The surface this nanobody covers on the cyanobacterial XisI protein is formed mainly by the target's N-terminal helix, together with the end of a later helix and the loop that follows it. Every structure and binding outcome here is a computed prediction, with no measurement behind it.

Target sequence: MDSHIIFYRECVKNFLGQYESLQDENSKIELIFDDERMRYMVLWVGWHKYKRIHQCAVHIDIVGDRILIQRNDTEDAIAEKLVEMGISQENILMSFIHPQHQDYEEKEVGVVAAIANAN

Starting nanobody: EVQLVESGGGVVQPGGSLRLSCAASGFTIKDYNMIWYRQAAGIERELIASISLKGILIYVKSVKGRFTISRDNSENTMYLQMNSLRAEDTGLYYCATVEKDKSGRDNKPHWGQGTLVTVSS

In silico complex, binder last:
């Protein structure tokens, strides 16, 4: 296995591991780490009254030598944090904004933010 | 030319301590992410600790709290302090770089030859 891929994997797991103990009265975090396919997810799981809470908070893939941030519903600037851990910024991609649906319809409030610092 | 040379390995009893060194020449370690790997016989090489060029530390769970990675930029040397050693820590320990810096040219990881640590009584 390529040494930078091993490093990327350990960076992502170390970073996402910080969420493991989070919970509130209705839900808790479940970490889904698949080292074989290099897919990493953070889920909120629980119940609010009779409504099921099952929500992906973070989804990160490692594909080739790239880290793809597929979803980030946290307040954390995940890409910046990974850069601080030593991952090259050019190898981190935000994949949750579809190019064809990146809406620049300046038509008032319809603008979709392309990149957030929390990512 | 670019070189990494590990030293400090040896034979120790369980519970003992060793300090490994990784001396670099031909490049400046503060500009690189630096990593300690270990390889036990018949097992794939594994990352055990790293220090990013910004000083962020990573340890795998099996060594966290027992091993400490550090660097001395004035000596261009990285260290691994290993305490509370166990038999499963036996292996060949390598230092490496794993990403390029802004100095320009290379993404090639640089590897040392390794230093052997044996924990037995």
């Amino acid at each position: 296995m390529d040494s930078h891929i091993i490093f990327y994997r350990e960076c992502v797991k170390n970073f996402l591991g910080q969420y493991e103990s989070l919970q509130d009265e209705n839900s808790k975090i479940e970490l889904i780490f698949d080292d074989e396919r290099m897919r990493y997810m953070v889920l909120w799981v629980g119940w609010h009254k009779y409504k099921r809470i099952h929500q992906c908070a973070v989804h990160i893939d490692i594909v080739g030598d790239r880290i793809l941030i597929q979803r980030n519903d946290t307040e954390d600037a995940i890409a910046e944090k990974l850069v601080e851990m030593g991952i090259s910024q050019e190898n981190i991609l935000m994949s949750f904004i579809h190019p064809q649906h990146q809406d620049y319809e300046e038509k008032e409030v319809g603008v979709v933010a392309a990149i957030a610092n929390a990512n | 030319e670019v070189q990494l040379v590990e030293s400090g390995g040896g034979v120790v009893q369980p519970g003992g301590s060793l300090r490994l060194s990784c001396a670099a020449s031909g490049f400046t370690i503060k500009d690189y992410n630096m990593i300690w790997y270990r390889q036990a016989a018949g097992i794939e090489r594994e990352l055990i600790a790293s220090i990013s060029l910004k000083g962020i530390l990573i340890y795998v769970k099996s060594v966290k709290g027992r091993f400490t990675i550090s660097r001395d930029n004035s000596e261009n040397t990285m260290y691994l302090q290993m305490n509370s050693l166990r038999a499963e820590d036996t292996g060949l320990y390598y230092c490496a770089t794993v990403e390029k810096d802004k100095s320009g040219r290379d993404n090639k990881p640089h590897w040392g030859q390794g230093t052997l640590v044996t924990v037995s009584s």

Numbering runs sequentially along each chain and follows no antibody scheme. At the start, the binder's Ile35, Leu47 and Ser50 gather around target Phe7, while its Tyr37 and Asn33 hydrogen-bond to the target backbone at Ser3 and Gly86, respectively. Each mutant is compared with the working design, meaning the best sequence so far.

The first replacement is P109R in CDR3, where the proline only grazes target Ser3. It is predicted to destabilize the complex severely, and no reliable binding pose emerges. Ser3 begins a helix, and the partial positive charge at a helix's N-terminus may make arginine a poor neighbour.

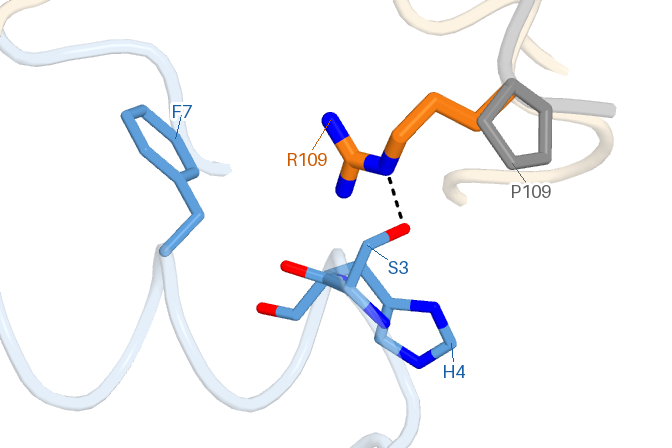
P109R beside target Ser3, His4 and Phe7, with the old side chain gray, the new one orange and target residues blue. Throughout, dashed lines are the polar contacts of just the one model drawn; the text goes by what most predictions agree on, which may be fewer bonds.

L53S changes a CDR2 leucine that has no lasting contact with the target. It is expected to leave binding about as it is. Serine makes no contact either, which probably explains the indifference, and the working design keeps leucine.

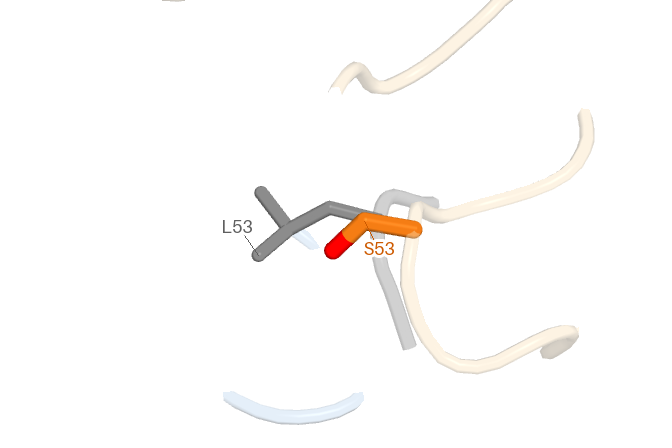
L53S, with no target residue near enough to draw.

I58Y replaces a CDR2 isoleucine lying against target Cys11, Asn14 and Met85. Predicted binding worsens sharply. The mutant cannot be placed with confidence, perhaps because the aromatic ring is too large for this spot between the two helices.

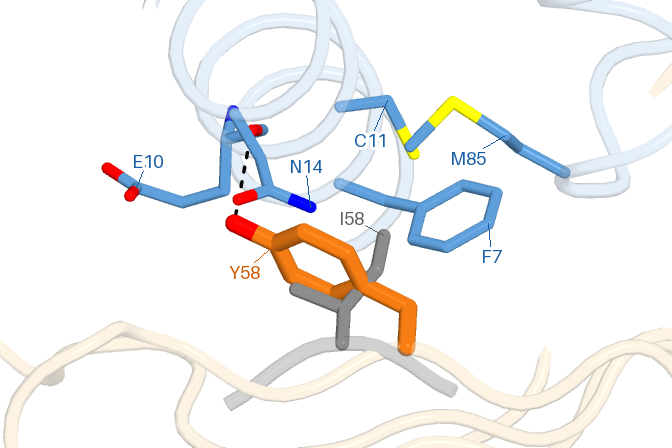
I58Y with target Phe7, Glu10, Cys11, Asn14 and Met85.

The next mutant pairs I56V with I58L. Binder Ile56 rests on target Glu84 and Met85, and Ile58 on Cys11, Asn14 and Met85. The computed verdict is stabilizing, so both replacements enter the working design. Val56 keeps the same partners, while Leu58 trades Met85 for Glu10. Leucine may fit better along the N-terminal helix, though neither replacement is tested alone.

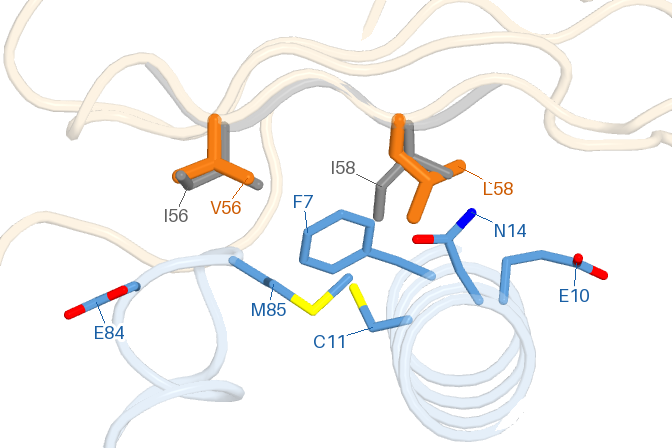
I56V and I58L with target Phe7, Glu10, Cys11, Asn14, Glu84 and Met85.

S50K and S52Y change two CDR2 serines. Ser50 touches target Phe7, and Ser52 sits against Met85 while hydrogen-bonding to the Glu84 backbone. Together they are predicted to destabilize the complex greatly. No dependable pose remains, and a likely reason is that two large side chains cannot fit where the serines sit.

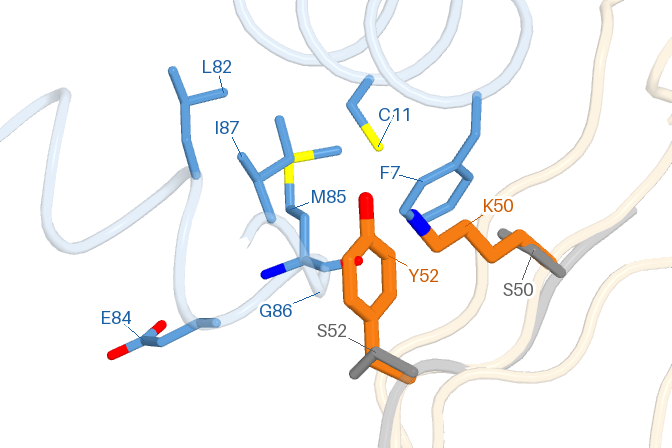
S50K and S52Y overlaid on the earlier pose, with target Phe7, Cys11, Leu82, Glu84, Met85, Gly86 and Ile87.

I35N comes with S52V, altering the CDR1 isoleucine on target Phe7 and the serine bonded to target Glu84. The pair is expected to weaken binding drastically, and the binder's placement becomes uncertain. Asparagine offers a polar amide to an aromatic ring, and valine lacks serine's hydroxyl, so either or both could be responsible.

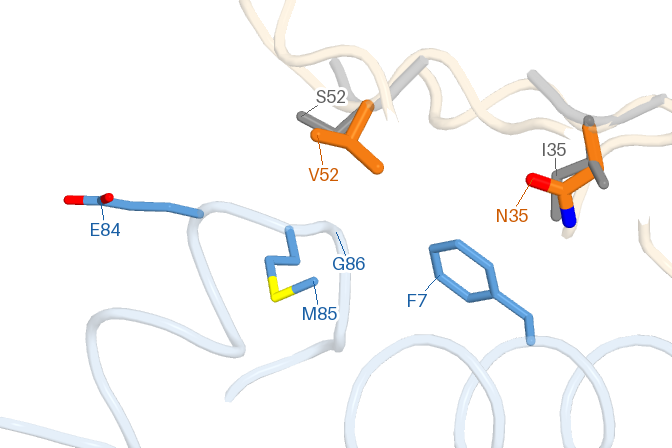
I35N and S52V overlaid on the earlier pose, with target Phe7, Glu84, Met85 and Gly86.

S50Y changes only the serine touching target Phe7. Modelled binding worsens greatly, with no trustworthy pose to inspect. One replacement here is thus enough to do the damage, which suggests little spare room beside Phe7.

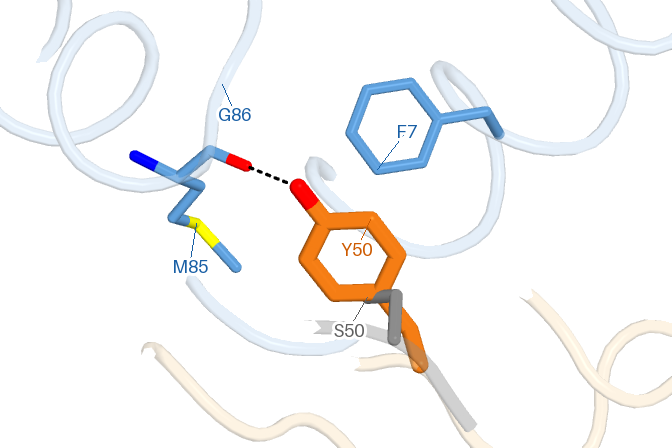
S50Y with target Phe7, Met85 and Gly86.

L58K and K102M replace the leucine on target Glu10, Cys11 and Asn14 and a CDR3 lysine with no regular partner. The prediction is strongly destabilizing, and no clear binding mode appears. Partly burying a charge at position 58 is the likelier cause, even with Glu10 nearby, but the two effects are not separated.

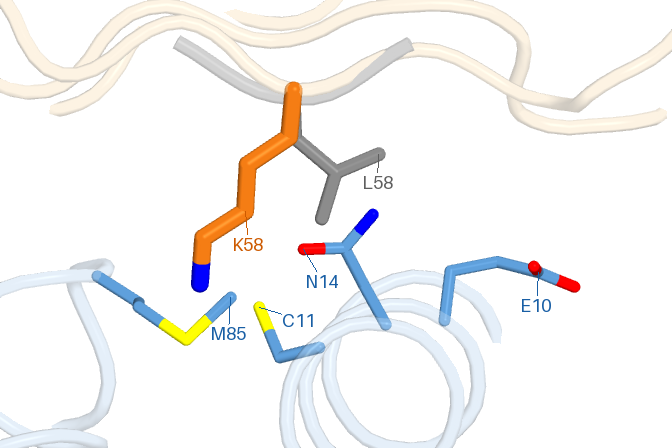
L58K overlaid on the earlier pose, with target Glu10, Cys11, Asn14 and Met85.

E99L and P109V both fall in CDR3, where Glu99 has no persistent contact and Pro109 brushes target Ser3. The predicted stability of the complex is essentially unchanged. Val109 settles against Ser3 and binder Tyr37 gains a hydrogen bond to that residue, while Leu99 finds no partner. These gains apparently count for little, and neither replacement is kept.

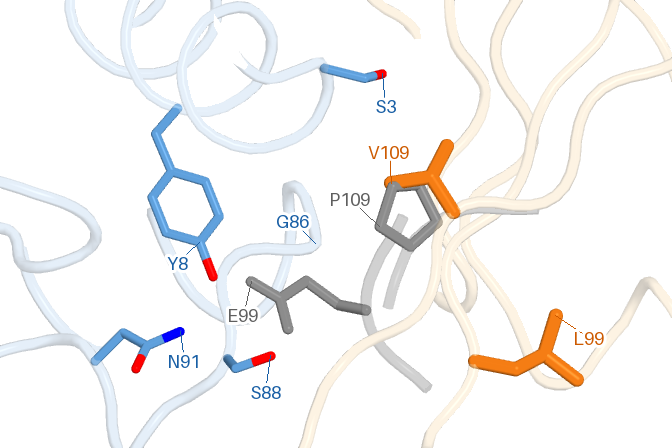
E99L and P109V with target Ser3, Tyr8, Gly86, Ser88 and Asn91.

S52Y now appears alone, replacing the serine that meets target Met85 and the Glu84 backbone. It is expected to weaken binding severely. No convincing pose results, plausibly because tyrosine adds bulk and holds its hydroxyl too far out to reproduce the short-range hydrogen bond.

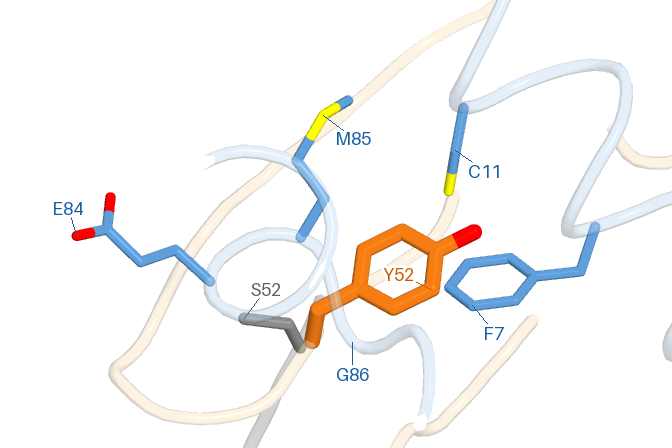
S52Y overlaid on the earlier pose, with target Phe7, Cys11, Glu84, Met85 and Gly86.

S50F revisits the serine next to target Phe7. Computed binding worsens by a wide margin, and the pose is unresolved. Since phenylalanine fares like tyrosine, the trouble is probably size, which would also fit the mutant carrying lysine here.

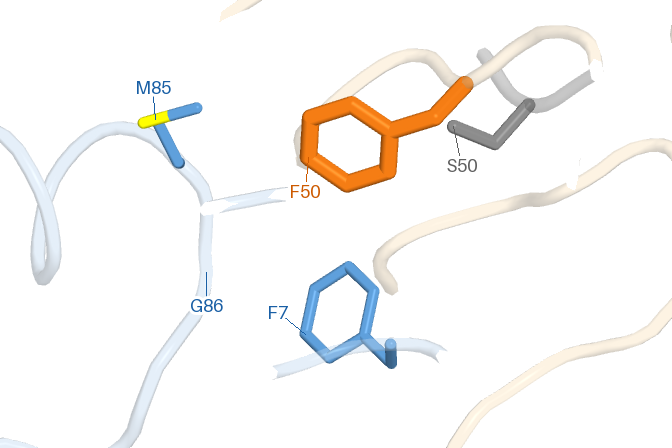
S50F with target Phe7, Met85 and Gly86.

N107R and P109D alter a CDR3 asparagine with no stable contact and the proline at the edge of target Ser3. The predicted effect is stabilizing, and both join the working design. Asp109 hydrogen-bonds to the backbone and side chains of target Ser3 and His4, while Arg107 lightly contacts His4 and Asp65. Nearby, binder Asp106 gains a hydrogen bond to target Tyr8, and binder Arg105 reaches target Glu90.

Aspartate is well suited to capping the start of a helix, which would fit arginine's poor showing at 109 and the neutral mutant with valine. Still, the credit belongs to the pair. The gain comes despite two like-charge approaches: binder Asp109 to target Asp2, and binder Arg105 to target Arg66.

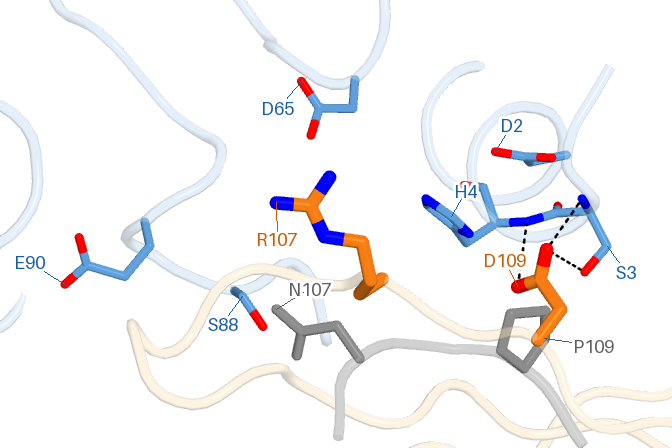
N107R and P109D with target Asp2, Ser3, His4, Asp65, Ser88 and Glu90.

L58R and V98T replace the leucine along target Glu10, Cys11 and Asn14 and a CDR3 valine on target His4. They are predicted to destabilize the complex heavily, leaving no well-defined pose. Both make a nonpolar contact polar. Arginine may share lysine's apparent problem at 58, although threonine could contribute too.

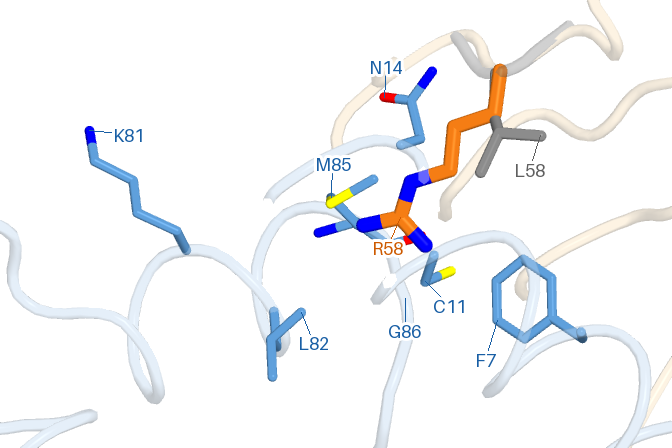
L58R overlaid on the earlier pose, with target Phe7, Cys11, Asn14, Lys81, Leu82, Met85 and Gly86.

R105S shortens a CDR3 arginine that forms a salt bridge with target Asp65 and lies against Arg66 and Glu90. It is expected to weaken binding. Ser105 holds no contact and the pose shifts: binder Asp106 loses target Tyr8 and binder Val60 loses Glu10, although Val98 picks up Phe7. The arginine seems to anchor the loop well enough to outweigh any repulsion from Arg66.

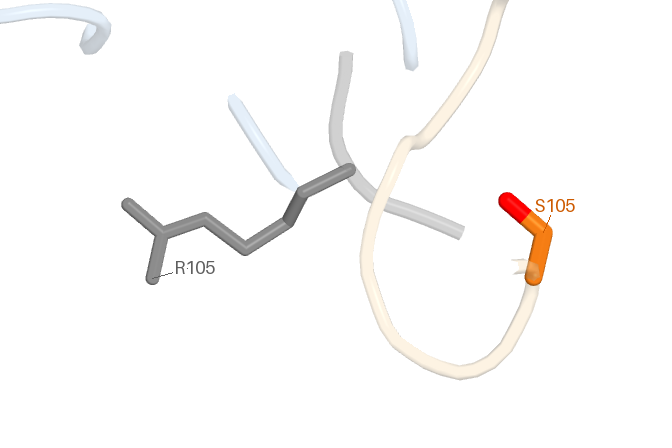
R105S with the old binder overlaid on the new pose and no target residue close enough to draw.

D106N and R107L sit next along the loop. Asp106 touches target His4 and hydrogen-bonds to Tyr8, Ser88 and, through its own backbone, Asn91, while Arg107 skims His4 and Asp65. Predicted binding worsens. Neither new residue engages the target, and a new hydrogen bond from binder Glu99 to target Ser88 does not compensate. Losing the aspartate's network is probably the larger cost, though it is not isolated.

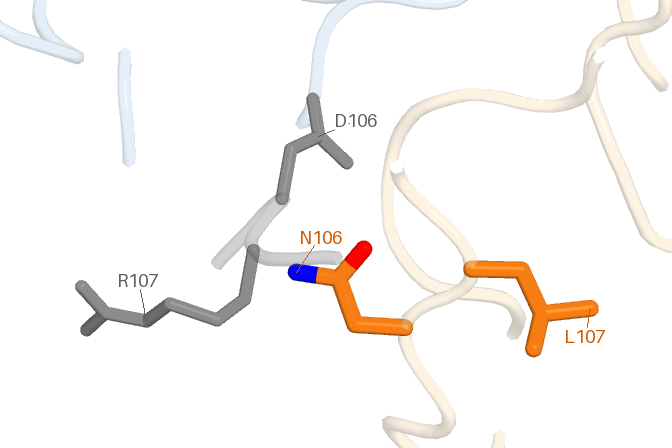
D106N and R107L with the old binder overlaid on the new pose and no target residue close enough to draw.

L53V returns to the CDR2 leucine that has no consistent target partner. The computed verdict is stabilizing, and the replacement is kept. Valine has no such partner either, so the contacts do not explain the gain.

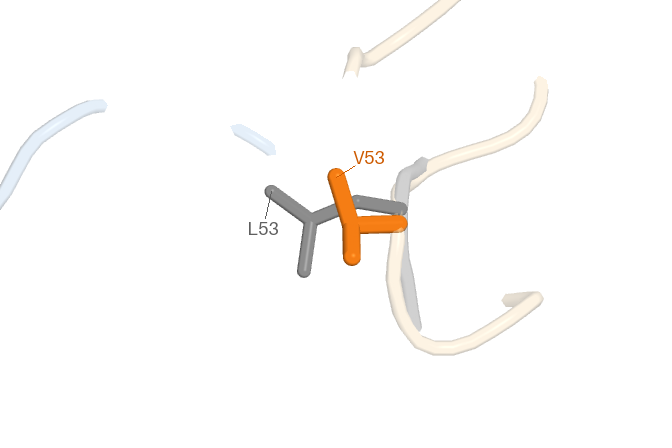
L53V, with no target residue within drawing range.

The best design overall carries L53V, I56V, I58L, N107R and P109D, and is predicted to bind far better than the start. Its confidently modelled interface also includes salt bridges from binder Arg107 to target Asp65 and from binder Glu44 to target Arg9.

Final sequence: EVQLVESGGGVVQPGGSLRLSCAASGFTIKDYNMIWYRQAAGIERELIASISVKGVLLYVKSVKGRFTISRDNSENTMYLQMNSLRAEDTGLYYCATVEKDKSGRDRKDHWGQGTLVTVSS

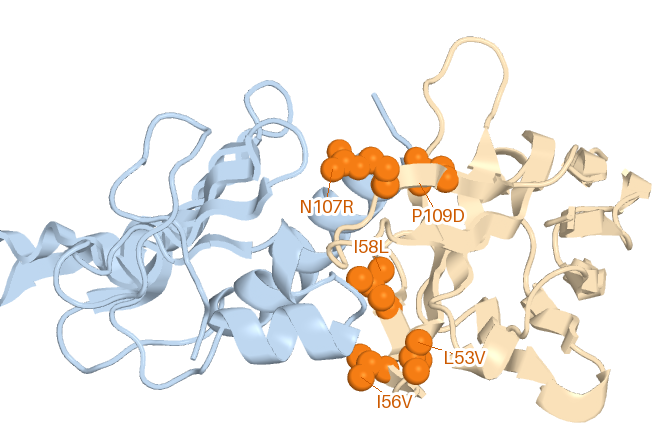
The final complex, with the target pale blue, the binder pale orange and the side chains that differ from the start as orange spheres.

For this target, the predictions favor a binder that surrounds target Phe7 with aliphatic side chains at 35 and 47 and a small serine at 50. They favor keeping binder Asn33, Tyr37 and Ser52 for hydrogen bonds to the target backbone, along with valine at 53 and the Val56 and Leu58 pair. In CDR3, the preferred arrangement is Asp109 at the start of the target's first helix, Asp106 bonded to target Tyr8 and Ser88, and arginines at 105 and 107 facing target Asp65. They argue against bulky side chains at 50 or 52, tyrosine and probably positive charge at 58, arginine at 109, and trimming Arg105 to serine.